An arginine on one of the target's helices reaches out beside a broad stretch of leucine, isoleucine and alanine. That surface belongs to a bacterial GntR family transcriptional regulator, and our binder is a 69-residue helical miniprotein.

Target sequence: LYTMQTLSIIEGAATALSAPLIGPADVARARAVNAEMRDCLTHFDPVRFTQLNQDFHSVLFEHCPNPHILDLVHRGWNRLASLRSSTFRFAPGRAHESVDEHEELLQLIESGAGADEIERAA

Starting binder sequence: QSHNFYEYLDELGKRLSKVLKKARKKGMSEEEIKKALAEAFAEFTGDEDDSAQSDVLGRFALRLAELNQ

Modelled complex:
Amino acid sequence: LYTMQTLSIIEGAATALSAPLIGPADVARARAVNAEMRDCLTHFDPVRFTQLNQDFHSVLFEHCPNPHILDLVHRGWNRLASLRSSTFRFAPGRAHESVDEHEELLQLIESGAGADEIERAA
Amino acid sequence: QSHNFYEYLDELGKRLSKVLKKARKKGMSEEEIKKALAEAFAEFTGDEDDSAQSDVLGRFALRLAELNQ
């Protein structure tokens, strides 16, 4: 059982399905959340950072037309939230990388990148 | 409750892996395999009709099936 890998695959699918339906207002909302994540790095709080990360991805998944994939994403997040907070606590470099990766993902979505590219970036 | 979710994911992966094995033995094309896997995913989750986005679902289901080989 590869739970983290399975959830990563599911999250990628959710983002790829949602991307064609994401508009400029959605991108602006996600970018604002990512800016809060970047600010959070200054007085780092792993629990708050994990919540902001979920908020960021929730904006991107909002338009996913498959409710079962969304259900799997949300159930996985509910199970792993405290583990992810602990991980950021001991590996804060991953938090910095996540913020940069989010901006790259938003740029791909804005450019109209294909589903395959978006799945990989997510 | 988390064990129930993990069991759910395990059952999904095994179901998709079986479909992949059968499809490959039949010599199905990659497009046919992805369609069969997307249908298996929809059936497993109880979804009645969402085949409009089958390419993403097909790749997703294929990745899950291969992870469980």
């Amino acid at each position: 059982l590869y739970t983290m890998q399975t959830l990563s695959i599911i999250e990628g699918a959710a983002t790829a399905l949602s991307a064609p339906l994401i508009g400029p207002a959605d991108v602006a909302r996600a970018r604002a959340v990512n800016a809060e994540m970047r600010d959070c790095l200054t007085h780092f709080d792993p629990v708050r950072f994990t919540q902001l990360n979920q908020d960021f991805h929730s904006v991107l998944f909002e338009h996913c037309p498959n409710p079962h994939i969304l259900d799997l994403v949300h159930r996985g997040w509910n199970r792993l939230a405290s583990l992810r907070s602990s991980t950021f606590r001991f590996a804060p470099g991953r938090a910095h990388e996540s913020v940069d990766e989010h901006e790259e993902l938003l740029q791909l979505i804005e450019s109209g990148a294909g589903a395959d590219e978006i799945e990989r970036a997510a | 409750q988390s064990h129930n979710f993990y069991e759910y994911l395990d059952e999904l992966g095994k179901r998709l892996s079986k479909v992949l094995k059968k499809a490959r033995k039949k010599g199905m094309s990659e497009e046919e395999i992805k369609k069969a896997l997307a249908e298996a995913f929809a059936e497993f989750t109880g979804d009645e009709d969402d085949s409009a986005q089958s390419d993403v679902l097909g790749r997703f289901a294929l990745r899950l099936a291969e992870l469980n080989q």

The arginine is the target's R79, met by the start of the binder's helix 1. Every structure and binding effect here is a computed estimate that only experiment could confirm. Each step edits the template, the best binder so far.

## Step 1: Two branched side chains

What does V56I + L67V do in the binder's helix 3? The pair is predicted to destabilize the complex. I56 keeps target L17 and reaches A16 and A115, but leaves A13. The shorter V67 retains target Y2 and Q5 while losing T6, and binder Q1 loses its backbone hydrogen bond to target R79. Both side chains stay hydrophobic, so shape may be the difficulty.

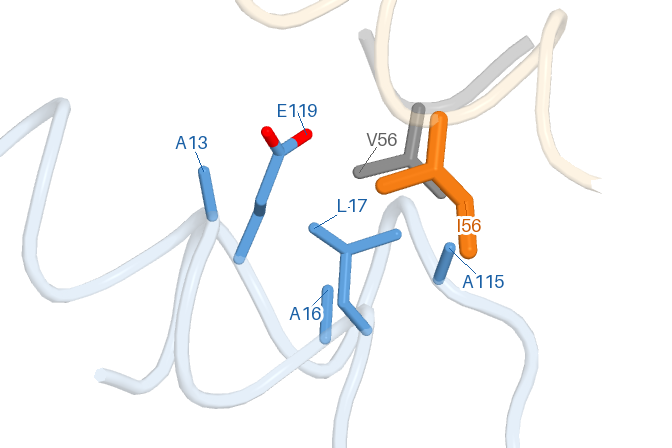
V56I near target A13, A16, L17 and A115, with the old side chain gray, the new one orange and target residues blue. The close-ups each come from a single predicted structure, whose polar contacts are dashed; a bond that most other predictions lack is treated as absent in the text.

## Step 2: A hydroxyl and an amide

How does Y8F + Q53D fare? This binder is less likely to bind, by the model. In the template, helix 1's Y8 rests on target L72 and helix 3's Q53 on target L17. The edits remove a hydroxyl and put a charge near a leucine, but the variant has no reliable pose to show which matters.

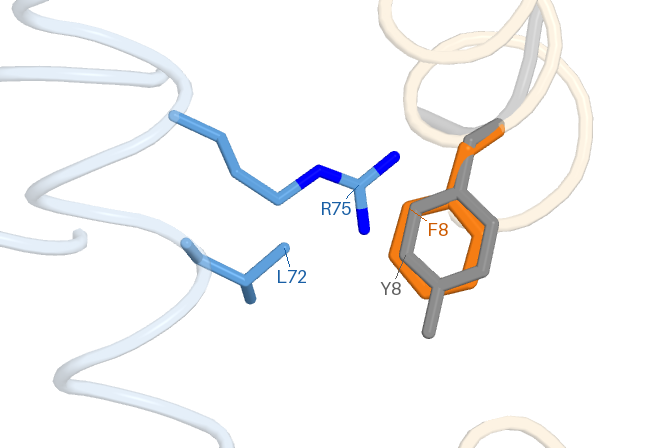
Y8F beside target L72 and R75.

## Step 3: Across three helices

What follows from F5E + F41Y + L57Y + L64N? The complex is predicted to be strongly destabilized, and its arrangement becomes uncertain. Binder F5 normally lies against target L7, L72, R75, G76 and R79. Binder F41 and L57 share target I69, while L64 covers target T6 and I9. All four become more polar, plausibly a poor match for these largely greasy surfaces.

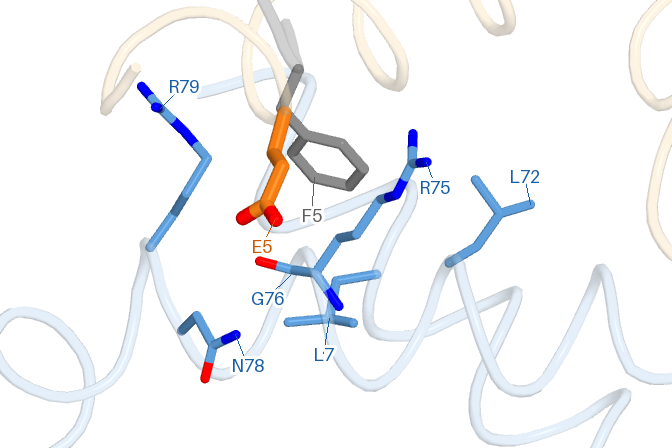
F5E among target L7, L72, R75, G76 and R79.

## Step 4: Position 41

And F41D alone, in helix 2? By the model, the binder is far less likely to bind. The phenylalanine covers target I69 and L72, whereas the aspartate variant finds no dependable placement. A short, charged side chain probably cannot replace that hydrophobic cover.

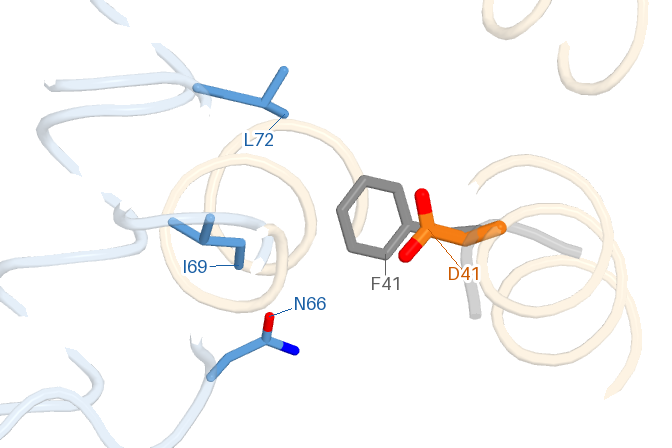
F41D near target N66, I69 and L72, with the variant laid onto the earlier pose.

## Step 5: Helices and a loop

Where does A40V + D50P + V56E + L67A lead? It is predicted to destabilize the complex. Binder position 40 makes no steady target contact either way, but proline in the loop removes D50's hydrogen bond to target N66. E56 leaves target A13 and brings its negative charge near target E119, and A67 reaches only target Q5. Binder R59 also loses its salt bridge to E119. Any of these could contribute.

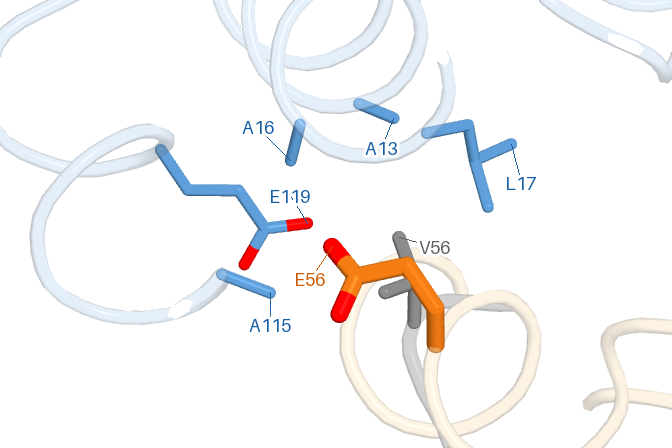
V56E near target A13, L17, A115 and E119.

## Step 6: Position 53

What about Q53M in helix 3? The model makes this binder much less likely to bind. Methionine might seem a natural partner for target L17, which the glutamine touches, yet no convincing pose emerges. Polarity may matter here, though the contacts do not explain the result.

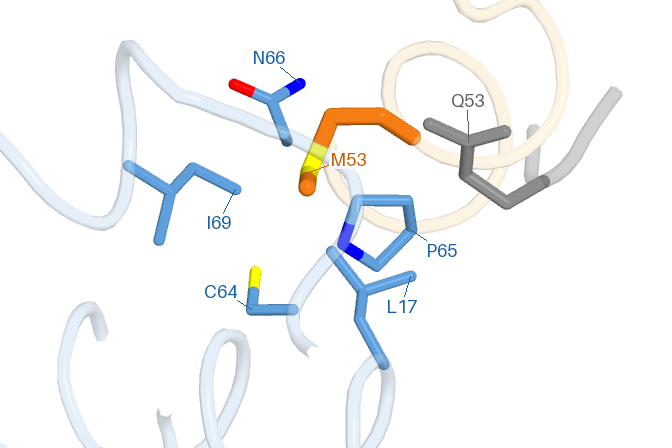
Q53M near target L17, P65 and N66, with the variant laid onto the earlier pose.

## Step 7: Two aromatic substitutions

How does the complex respond to Y8F + R59W? Marked destabilization is predicted, with no trustworthy pose. Binder R59, in helix 3, lies against target D116 and forms a salt bridge with E119. Tryptophan offers those acids bulk without positive charge, although the edit facing target L72 may share responsibility.

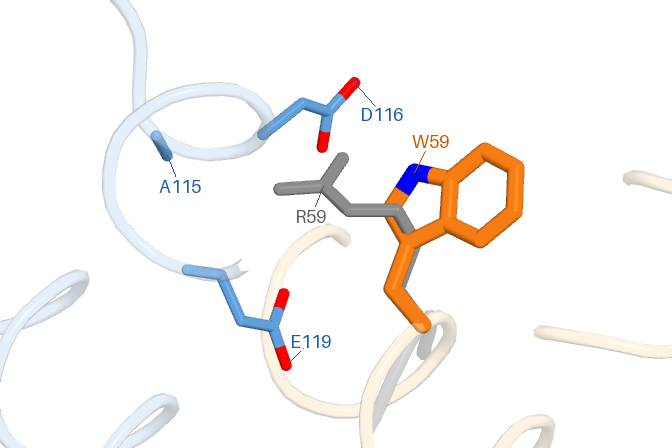
R59W beside target A115, D116 and E119.

## Step 8: Helices 1 and 3

What happens with Y6R + Q53P + L57F + R59K? Binding becomes far less likely, by the model. The original residues touch target T3, L17, I69 and the D116/E119 pair, respectively, and their replacements cannot be placed reliably. Proline could disturb helix 3, but its effect is not isolated.

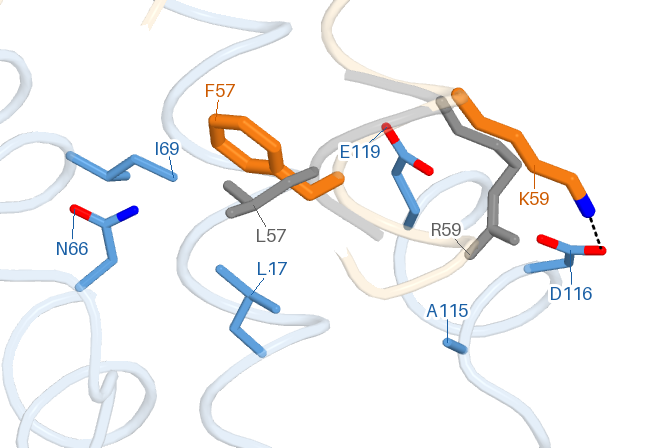
R59K + L57F near target L17, I69, D116 and E119.

## Step 9: Two leucines

What is the effect of L9R + L67F? Together they are predicted to destabilize the complex severely. Helix 1's L9 meets target T6, as does helix 3's L67, which also touches target Y2 and Q5. A charge and a larger ring may fit poorly here, but the pose is too uncertain to tell.

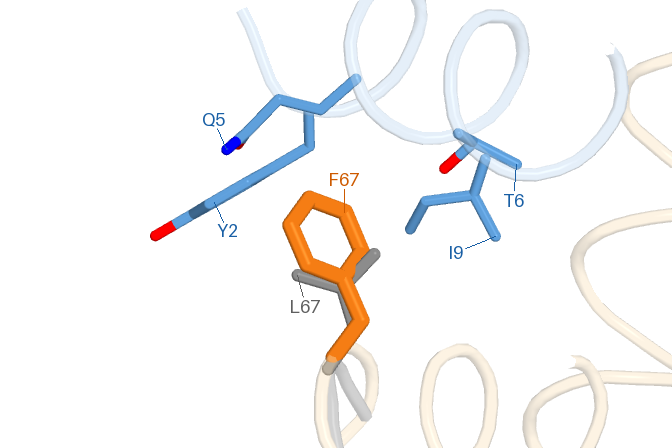
L67F beside target Y2, Q5, T6 and I9.

## Step 10: The amino terminus

How does Q1S + F5Y compare? It is predicted to stabilize the complex, and becomes the template. S1 gives up the backbone hydrogen bond to target R79. Y5 stays against target R75, G76 and R79, leaves L7, and hydrogen-bonds to the backbone of L72. Binder Q53 also gains a hydrogen bond to target N66. These new bonds may help, though neither edit is tested alone.

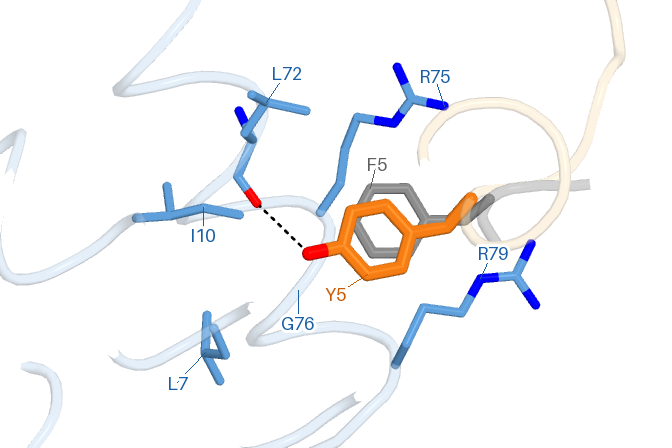
F5Y among target L7, I10, L72, R75, G76 and R79.

## Step 11: Smaller side chains

What does S54A + L67V do in helix 3? The binder is less likely to bind, by the model. Position 54 has no steady target contact before or after. V67 adds target Y2 to the Q5 contact that L67 makes in this template, but binder Y5 loses its hydrogen bond to target L72. That distant loss may outweigh the local gain.

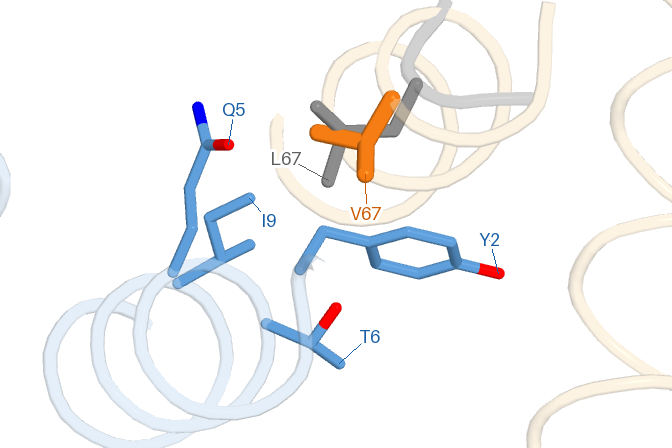
L67V near target Y2, Q5, T6 and I9.

## Step 12: Mostly helix 1

Where does Y5F + L9I + K26E + R63N leave us? Predicted to stabilize the complex, this set becomes the template. F5 gives up the hydrogen bond to target L72 but reaches I10, and I9 adds target T3 to T6. N63 keeps touching target I9, while position 26 stays out of steady contact.

Elsewhere, binder D47's hydrogen bond to target H68 and R59's salt bridge to target E119 disappear, and binder D55 approaches the like-charged target D116. Better packing may compensate, but no single edit can be credited.

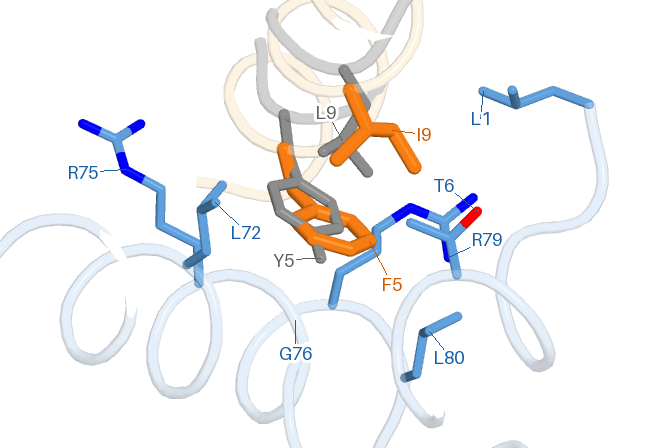
Y5F + L9I near target T6, L72, R75, G76 and R79.

## Step 13: Acids and rings

What comes of N4D + F5Y + Q53E + L57F? The prediction is a large destabilization. Binder position 4 only grazes target R75 either way. Y5 trades target I10 for L80, without its earlier hydrogen bond, and E53 leaves target L17. F57 keeps target I69, but binder F41 loses it, perhaps crowded out by the new ring. Binder V56 also leaves target A13. Restoring binder D47's bond to target H68 does not rescue the design.

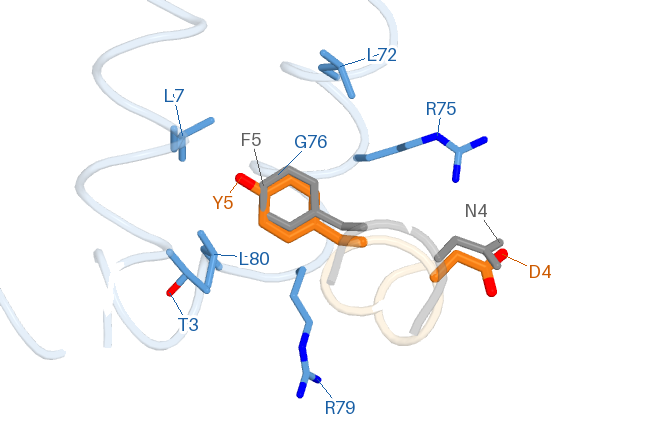
F5Y + N4D near target R75, G76, R79 and L80.

## Step 14: Position 60

What about F60I in helix 3? By the model, it leaves the binder far less likely to bind, with no clear pose. The phenylalanine spans target I9, I10, A13 and I69. Isoleucine is also hydrophobic, so the ring's breadth and shape probably matter.

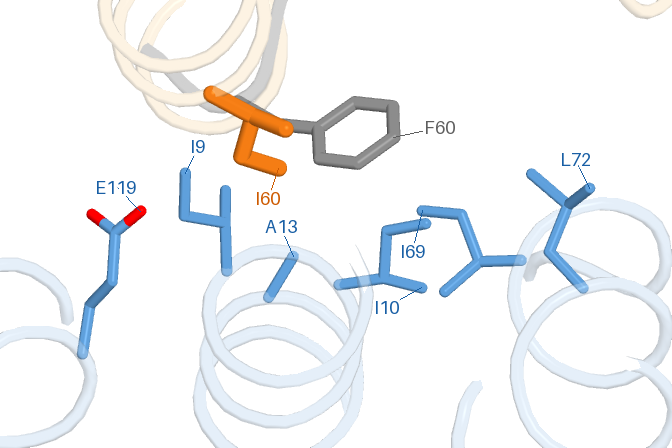
F60I among target I9, I10, A13 and I69.

## Step 15: A serine in helix 3

How does Q53S fare? Predicted stability is essentially unchanged, so the template keeps glutamine. Serine loses the contact with target L17, suggesting that this contact is dispensable. Unlike methionine, it preserves the position's polar character.

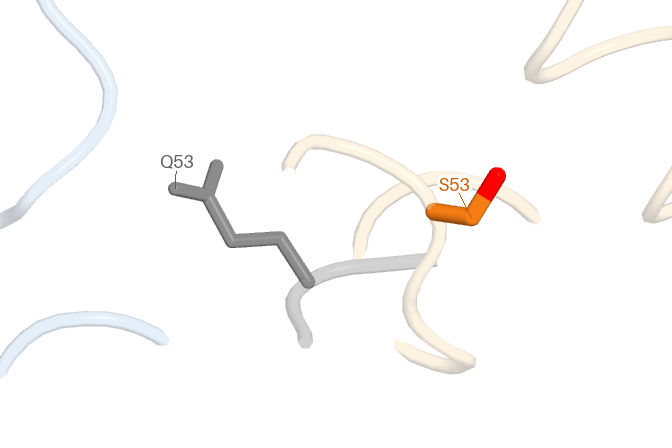
Q53S, with the old binder laid onto the new pose and no target residue close enough to draw.

## Step 16: The loop before helix 3

What does D49V do? The binder is more likely to bind, by the model, and the edit joins the template. Neither side chain steadily touches the target. However, binder D47 regains its hydrogen bond to target H68, R59 recovers its salt bridge with target E119, and D55 moves away from target D116. The effect appears indirect, perhaps through the loop's shape or reduced negative charge.

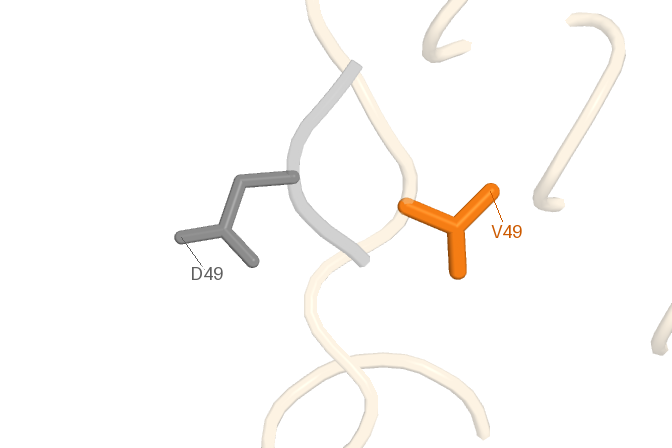
D49V, with the old binder laid onto the new pose and no target residue close enough to draw.

## Step 17: Position 59

And R59K, in helix 3? It leaves the binder about as likely to bind, by the model, so arginine stays. Lysine only brushes target D116 and E119, without the salt bridge. Meanwhile, binder Q53 reaches target P65 and binder D55 nears target D116 again. Positive charge nearby may be enough.

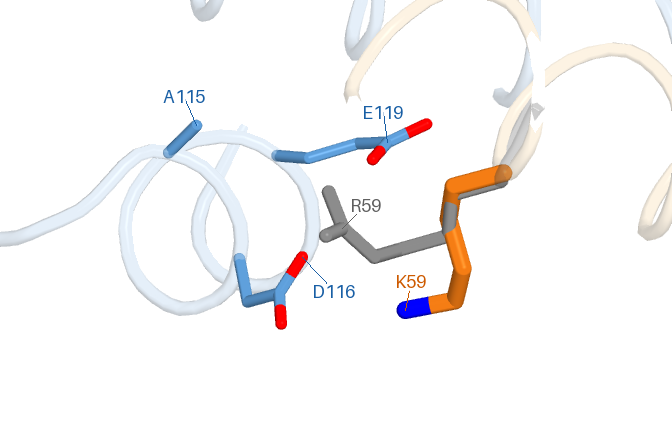
R59K beside target A115, D116 and E119.

## What this target wants

The best design comes from step 16 and carries Q1S + L9I + K26E + D49V + R63N. Its interface is modelled confidently, and it is predicted to be far more likely to bind than the starting binder.

Final binder sequence: SSHNFYEYIDELGKRLSKVLKKARKEGMSEEEIKKALAEAFAEFTGDEVDSAQSDVLGRFALNLAELNQ

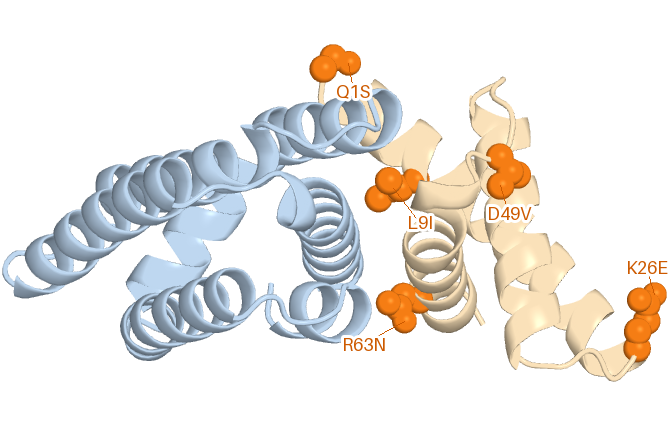
The final complex, with the target pale blue, the binder pale orange and side chains that differ from the start as orange spheres.

The predictions favor an aromatic core on the binder: F60 across target I9, I10, A13 and I69, F41 on target I69, and F5 against the target's R75 to L80 stretch. Single edits support the first two, while position 5 accepts phenylalanine or tyrosine depending on its companions. Around them, binder I9, V56, L57, L64 and L67 supply aliphatic packing, although these are edited only in groups.

At the rim, the predictions favor glutamine or serine at binder position 53, arginine or lysine at 59 facing the target's acids, and valine over aspartate at 49. They disfavor charge in place of F41, isoleucine in place of F60 and methionine at 53. More tentatively, they argue against an acid at 56 and against replacing the leucines at 57 and 67.